A methionine on a helix near the C terminus lay in the middle of the site addressed on this target, a GTP-binding protein from the Terrabacteria group. The binder was a nanobody (VHH). Nothing here was measured: every structure and every effect was predicted by computation.

Target sequence: SMQYTFTTAIDRQLFYQFIMRLPDSVLRLKGFVTFRDLPEVTYEFQYAMGLPEYGIIDKEVPLTIVIIGESLDTNRLRNQLDMIQFT

Starting nanobody: QVQLVESGGRLVQTGGSLRLSCAASGDTFSIYFMGWFRQAPGKEREFVAAIDWSDGDTYYADSVAGRFTISRDNAKNTVALQMNSLKPEDTAIYYCAAKLRYSDGEKEDYWGQGTQVTVSS

A model of the two together, with the target as the first chain:
Amino acid sequence: SMQYTFTTAIDRQLFYQFIMRLPDSVLRLKGFVTFRDLPEVTYEFQYAMGLPEYGIIDKEVPLTIVIIGESLDTNRLRNQLDMIQFT
Amino acid sequence: QVQLVESGGRLVQTGGSLRLSCAASGDTFSIYFMGWFRQAPGKEREFVAAIDWSDGDTYYADSVAGRFTISRDNAKNTVALQMNSLKPEDTAIYYCAAKLRYSDGEKEDYWGQGTQVTVSS
């Protein structure tokens, strides 16, 4: 597994593209993100079995996601997340 | 240190096409992403397109997907944005951007000065 922490609110469309492009080696993803178009809202995001789900939470938490899988290419995944944080 | 110089912005009619170019110079071996952002008057700067320097994967904002194409020329350290089927909503200053990663793990972002694209109705 790997963890990644966003330091700022991120682009919603880029994050969704990242999720939709996740390789088969990724089994689960879970964590918290804030989107730049609605920065006052923190989303709890989950991905499993190819299906993303999300909800809103009302407390401040680290904007950390955890990616769980087999034989993860962590360098490639980290590069993609760095691109999303590119703002 | 990297310098980015955009070119190609101009006035075009709705439905027209335009090609922007961005040349990178300086410490270009550390580049791992290049891309384009845009900012219209009174709006926040928004992502347009990016290309991963190592594998060539491309990323597009939904608003431009299918109309814009980002490409690179490895030999010249340039990136281009081909913009087709232009709409008045595409009017903005377009900024070239690069993300660098150094051998010690430090990361930096660099931005160009911008080039104006105006799409008339």

At the outset, that methionine, target Met83, touched binder Phe33, Ala50 and Tyr59. Each trial mutated the template, meaning the best design so far, and was compared with it.

Trial 1, p.Asp57Tyr in CDR2, was predicted to be neutral. The aspartate had formed a salt bridge with target Arg76, whereas the tyrosine lay against target Arg21 and Arg76. Ring packing may have roughly repaid the lost charge pair. The template stayed unchanged.

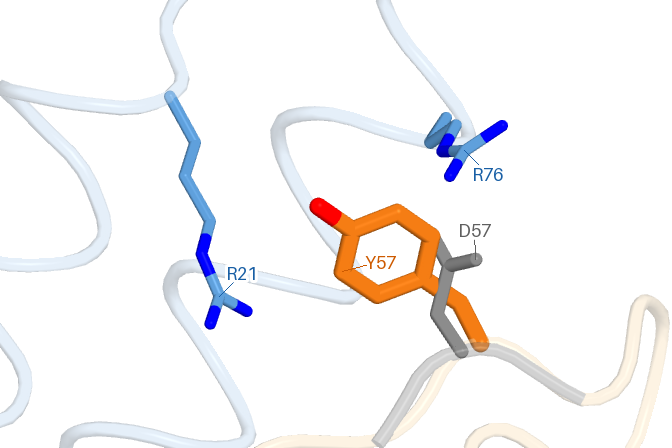
Binder p.Asp57Tyr beside target Arg21 and Arg76, with the old side chain gray, the new one orange and target residues blue. Each close-up shows one of several predicted models, with close polar atoms joined by dashes; the text counts only contacts that most of the models share.

Trial 2, p.Phe33Ile in CDR1, was predicted to bind better. Isoleucine kept the ring's contacts with target Asn79 and Met83 and also reached Phe86, suggesting that a compact, branched hydrophobic side chain fitted this spot more easily. The mutation entered the template.

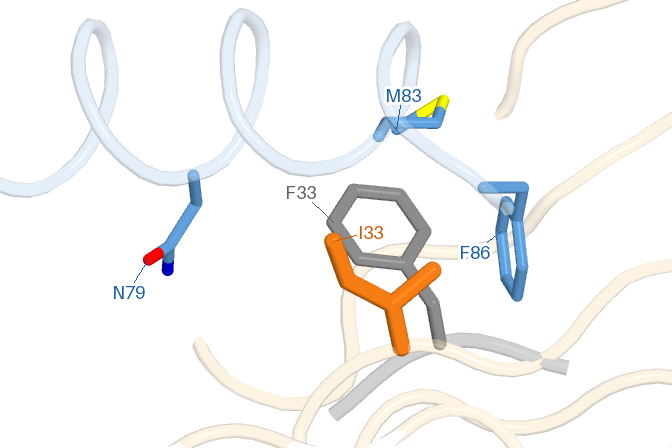
Binder p.Phe33Ile with target Asn79, Met83 and Phe86.

In trial 3, p.Ile33Lys was strongly disfavored by the calculation. Isoleucine had rested against target Asn79, Met83 and Phe86, but the variant could not be placed reliably. The cost of burying a charge in this largely nonpolar spot was a plausible cause. Ile33 was retained.

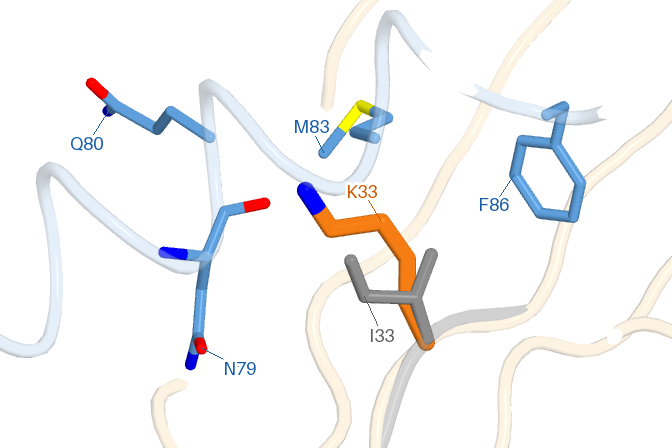
Binder p.Ile33Lys laid onto the template's pose, with target Asn79, Gln80, Met83 and Phe86.

Trial 4, p.Gly35Tyr in CDR1, was predicted to bind far better. Glycine had made no lasting contact, while tyrosine packed against target Met83 and hydrogen-bonded to the backbone of Asp82 and Met83. The ring probably filled empty space, with its hydroxyl anchoring the end of the helix. Target Phe86 now met binder Phe47 instead of Ile33 and Ala97. Tyr35 was carried forward.

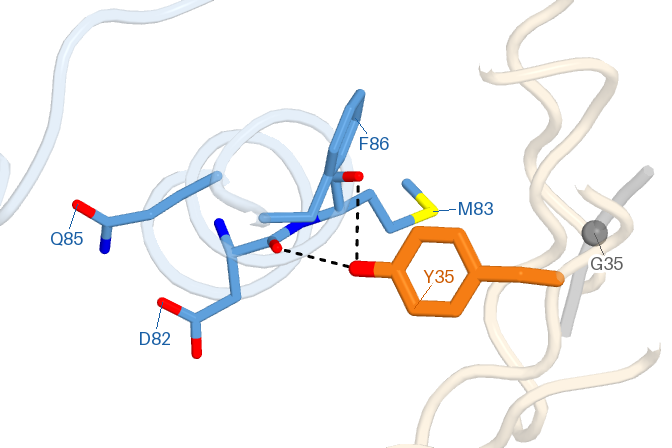
Binder p.Gly35Tyr with target Asp82, Met83, Gln85 and Phe86.

Trial 5 combined p.Asp57Tyr + p.Tyr59Phe + p.Lys107Tyr and was predicted to be beneficial. In CDR2, Asp57 had by then paired with target Arg21 and Arg76 and hydrogen-bonded to Gln80; Tyr57 packed against Arg21 and Gln80 and hydrogen-bonded to Arg21. Binder Phe59 kept the tyrosine's contacts with target Leu14, Gln17, Phe18, Gln80, Met83 and Ile84, a mostly hydrophobic patch suited to a plain ring, but left Arg21. In CDR3, Tyr107 gave up the lysine's salt bridge to target Asp82, and binder Arg101 took it over. The mutations joined the template together, and none could be credited alone.

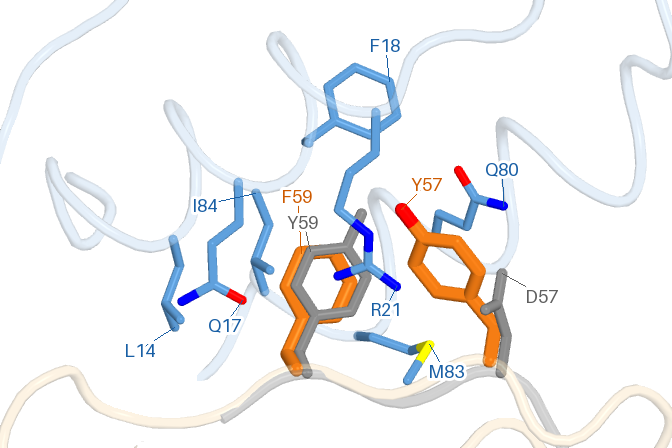
Binder p.Asp57Tyr + p.Tyr59Phe with target Leu14, Gln17, Phe18, Arg21, Gln80, Met83 and Ile84.

Trial 6, p.Ile33Tyr + p.Asp52Gly + p.Arg101Glu, was predicted to be strongly deleterious and was not kept. Tyr33 still touched target Met83, but Gly52 in CDR2 lost the aspartate's hydrogen bond to target Asn79. Glu101 in CDR3 lost the arginine's links to target Asn79 and Asp82, and the latter may have repelled it. Binder Tyr35 also lost its hydrogen bonds and packing.

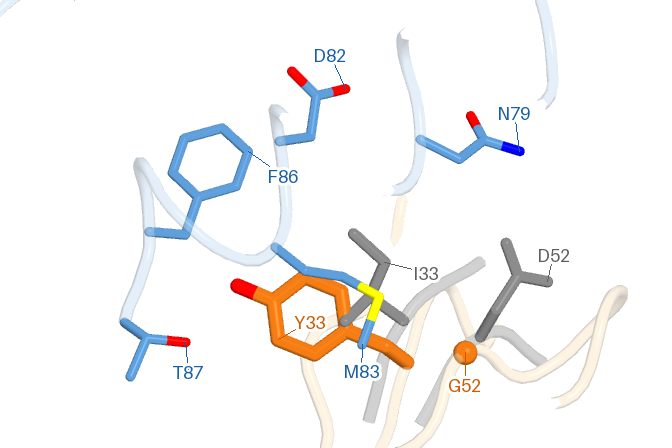
Binder p.Ile33Tyr + p.Asp52Gly with target Asn79, Asp82, Met83, Phe86 and Thr87.

With p.Ala50Leu in CDR2, trial 7 was predicted to bind far worse. Alanine had only grazed target Met83, and the variant yielded no trustworthy complex. There was probably too little room for leucine, and the template kept Ala50.

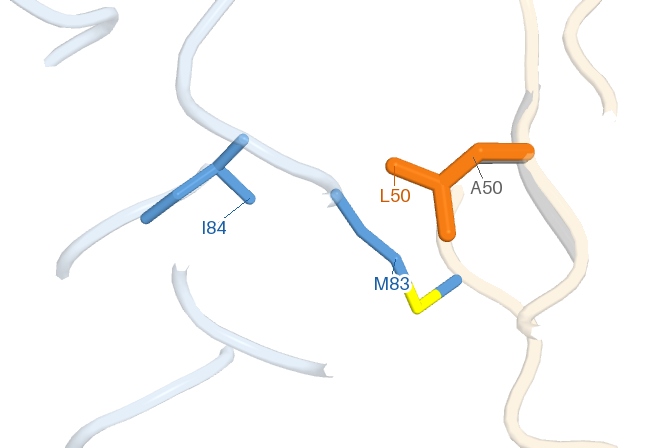
Binder p.Ala50Leu laid onto the template's pose, with target Met83 and Ile84.

Trial 8, p.Tyr32Phe + p.Phe59Asp + p.Lys99Arg, was heavily disfavored by the calculation and was dropped. In the template, Tyr32 of CDR1 hydrogen-bonded to target Asp82, Phe59 covered the hydrophobic patch, and Lys99 of CDR3 bonded to the backbone of target Gln85. No dependable arrangement emerged for the variant. A carboxylate on the patch was a likely liability, though the other mutations could have contributed.

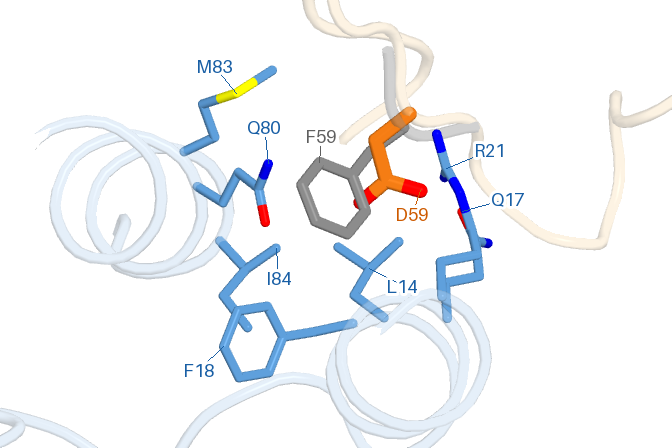
Binder p.Phe59Asp laid onto the template's pose, with target residues including Leu14, Phe18, Met83 and Ile84.

In trial 9, p.Asp52Tyr + p.Tyr57Asp + p.Tyr107Asn was predicted to bind far worse. Tyr52 still contacted target Asn79 and Met83, Asp57 left target Arg21 and Gln80 for a salt bridge with Arg76, and position 107 remained marginal. Binder Tyr35 lost its bond to target Asp82, perhaps because the extra bulk at 52 disturbed the fit. The template stood.

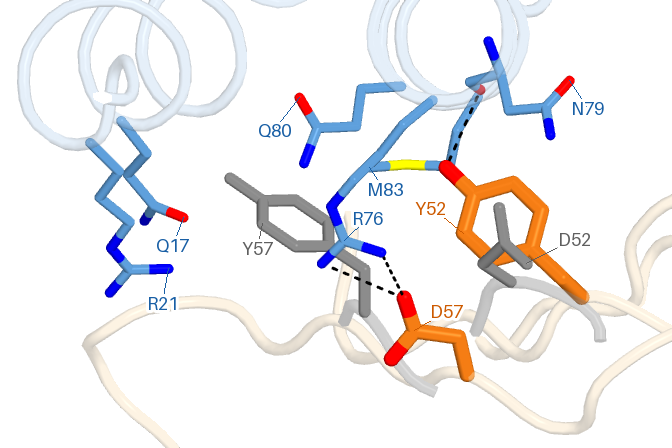
Binder p.Asp52Tyr + p.Tyr57Asp with target Gln17, Arg21, Arg76, Asn79, Gln80 and Met83.

Trial 10, p.Ile33Tyr + p.Asp52Leu + p.Tyr57Glu, was predicted to be strongly deleterious and was set aside. Tyr33 gained a hydrogen bond to the backbone of target Asn79, while Leu52, unable to bond as aspartate had, merely brushed that residue. Glu57 moved from target Arg21 to Arg76, and binder Asp55 lost its own salt bridge there, so the new pair may have added little. The bond from binder Tyr35 to target Asp82 disappeared again.

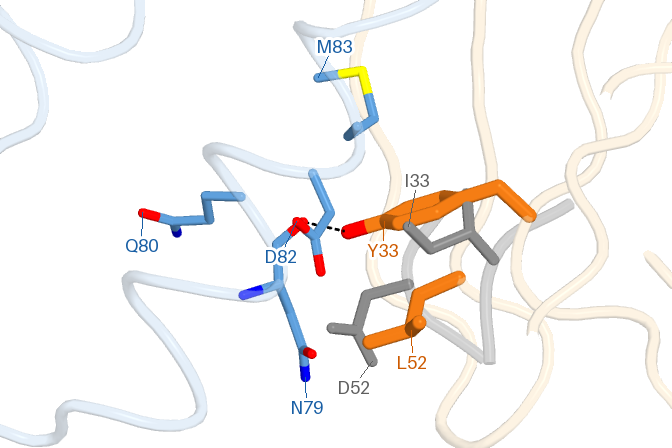
Binder p.Ile33Tyr + p.Asp52Leu with target Asn79, Gln80, Asp82 and Met83.

Trial 11, p.Lys99Met, was predicted to bind far worse. The hydrogen bond to the backbone of target Gln85 gave way to packing against Leu14 and Met83, and the nanobody shifted. Binder Tyr35 and Arg101 lost their bonds to target Asp82, and binder Phe37 left target Phe86. The lysine's charged tip apparently helped set the binder's position, and Lys99 stayed.

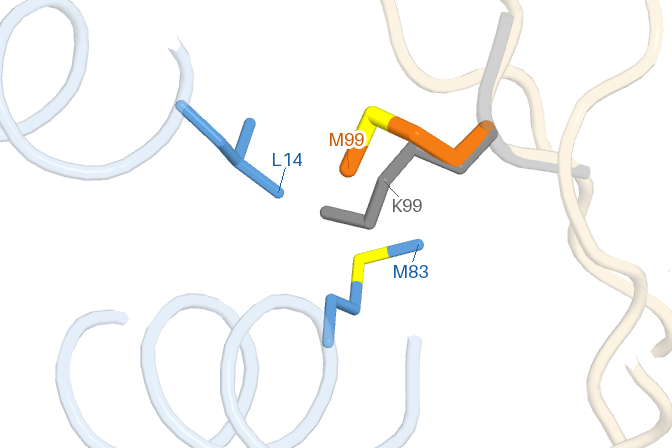
Binder p.Lys99Met with target Leu14 and Met83, the template laid onto the variant's pose.

In trial 12, p.Ile51Leu + p.Tyr57His + p.Phe59Leu, all in CDR2, was disfavored by the calculation and not adopted. Position 51 hardly met the target with either side chain. His57 turned from target Arg21 and Gln80 to Arg76, which lost its salt bridge with binder Asp55. Leu59 reached only target Leu14 and Met83, so thinner coverage of the patch may have contributed.

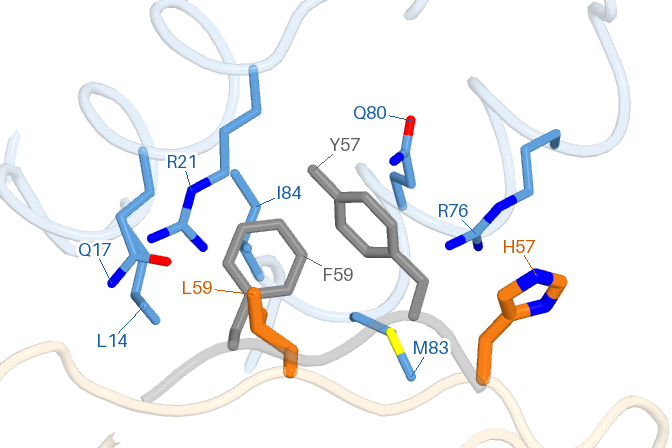
Binder p.Tyr57His + p.Phe59Leu with target residues including Leu14, Arg21, Arg76 and Met83.

Trial 13, p.Tyr35Met + p.Thr58Asp + p.Phe59Val, was predicted to be deleterious. Asp58 in CDR2 kept the backbone hydrogen bond to target Arg21 and added a salt bridge. However, Met35 lost the tyrosine's hold on target Asp82 and Met83, and Val59 covered only Leu14 and Met83 of the target patch. These losses seemingly outweighed the new charge pair, and the template was unchanged.

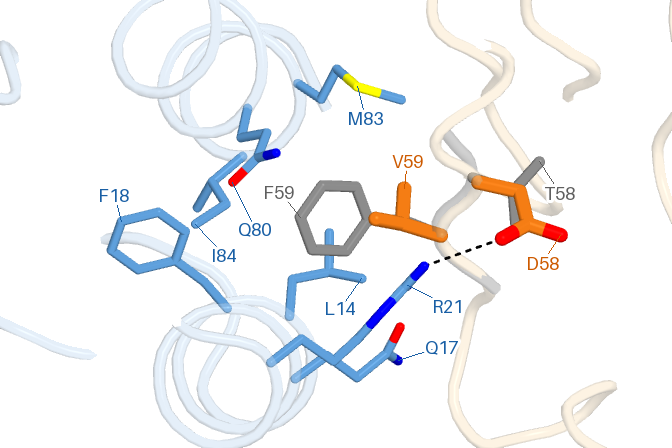
Binder p.Thr58Asp + p.Phe59Val with target residues including Leu14, Phe18, Arg21 and Met83.

Trial 14 tested p.Tyr35Leu alone, which was predicted to bind worse. Leucine made no persistent contact where tyrosine had held target Asp82 and Met83, and binder Phe37 and Phe47 both came away from target Phe86. Hydrophobicity alone appeared not to replace the tyrosine's reach and hydroxyl. Tyr35 remained.

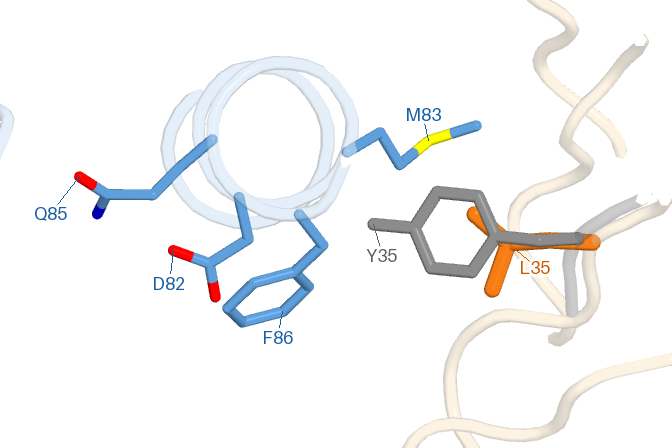
Binder p.Tyr35Leu with target Asp82, Met83, Gln85 and Phe86.

In trial 15, p.Lys99Asn was strongly disfavored by the calculation and was discarded. The variant's placement was too uncertain to read contacts from. Asparagine, though polar, may have lacked the length or charge to replace the lysine's bond to the backbone of target Gln85.

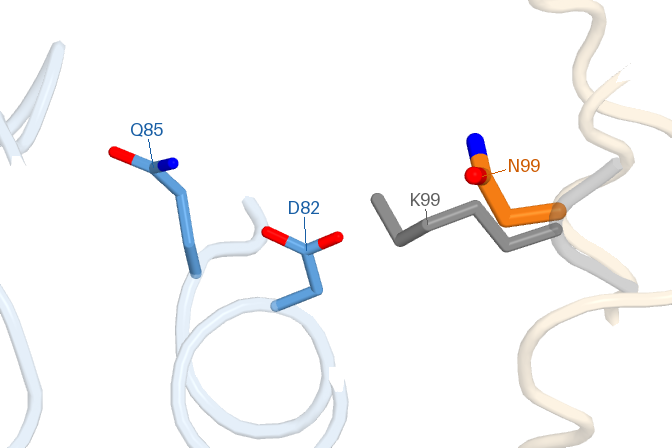
Binder p.Lys99Asn laid onto the template's pose, with target Asp82 and Gln85.

Trial 16, p.Ile33Phe + p.Asp52Gly + p.Phe59Tyr, was predicted to bind far worse and was not kept. The nanobody shifted, and Phe33 touched target Asn79 as well as Asp82 and Met83. Gly52 lost the aspartate's contacts with target Asn79 and Met83, Tyr59 retained only target Gln80 and Met83, and binder Tyr35 lost its bond to target Asp82. Since Phe33 and Tyr59 had been tolerated earlier, Gly52 was a suspect, but no trial isolated it.

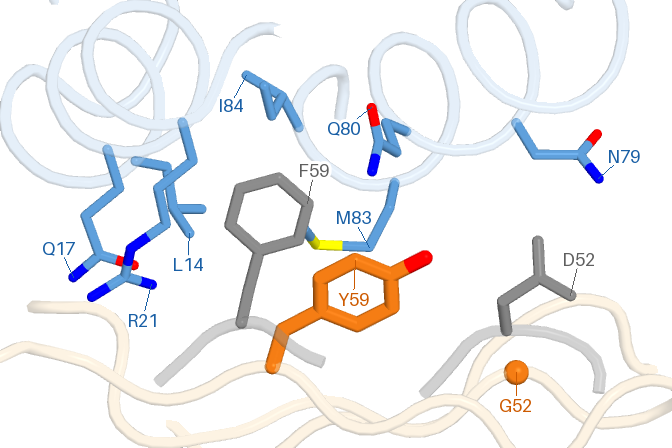
Binder p.Asp52Gly + p.Phe59Tyr with target residues including Leu14, Asn79, Gln80 and Met83.

The best design overall came from trial 5 and carried p.Phe33Ile + p.Gly35Tyr + p.Asp57Tyr + p.Tyr59Phe + p.Lys107Tyr. It was predicted to bind far better than the starting nanobody, with a confidently modelled interface.

Final nanobody: QVQLVESGGRLVQTGGSLRLSCAASGDTFSIYIMYWFRQAPGKEREFVAAIDWSDGYTFYADSVAGRFTISRDNAKNTVALQMNSLKPEDTAIYYCAAKLRYSDGEYEDYWGQGTQVTVSS

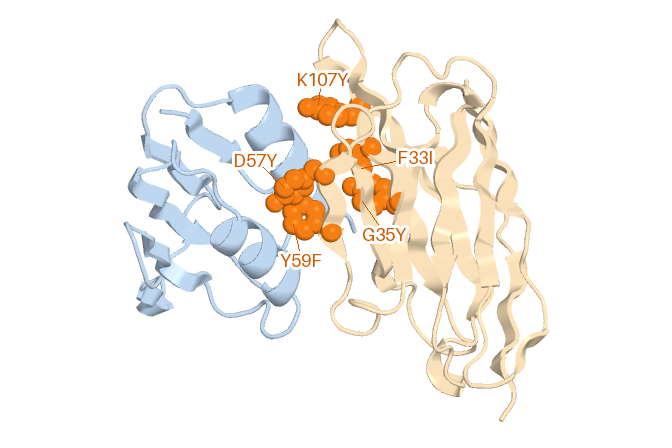
The final complex, with the target pale blue, the binder pale orange and side chains that differ from the start as orange spheres.

The predictions favored a binder that enclosed target Met83 closely. Single mutations gave the clearest support to a compact hydrophobic isoleucine at binder position 33, a tyrosine at 35 reaching the target backbone, a small residue at 50, and lysine at 99. Combined mutations pointed less directly to phenylalanine at 59 over the hydrophobic patch, tyrosine at 57 against target Arg21, and binder Asp52 and Arg101 facing the target's polar Asn79 and Asp82 edge. Binder Tyr32 and Asp55 added bonds to target Asp82 and Arg76, respectively, while framework Phe37 and Phe47 held target Phe86. The calculation disfavored lysine at 33, leucine at 35 or 50, and replacement of Lys99, along with every combination that removed Asp52 or put a smaller or charged side chain at 59. Salt bridges added at the rim did not rescue designs that had lost contacts around target Met83.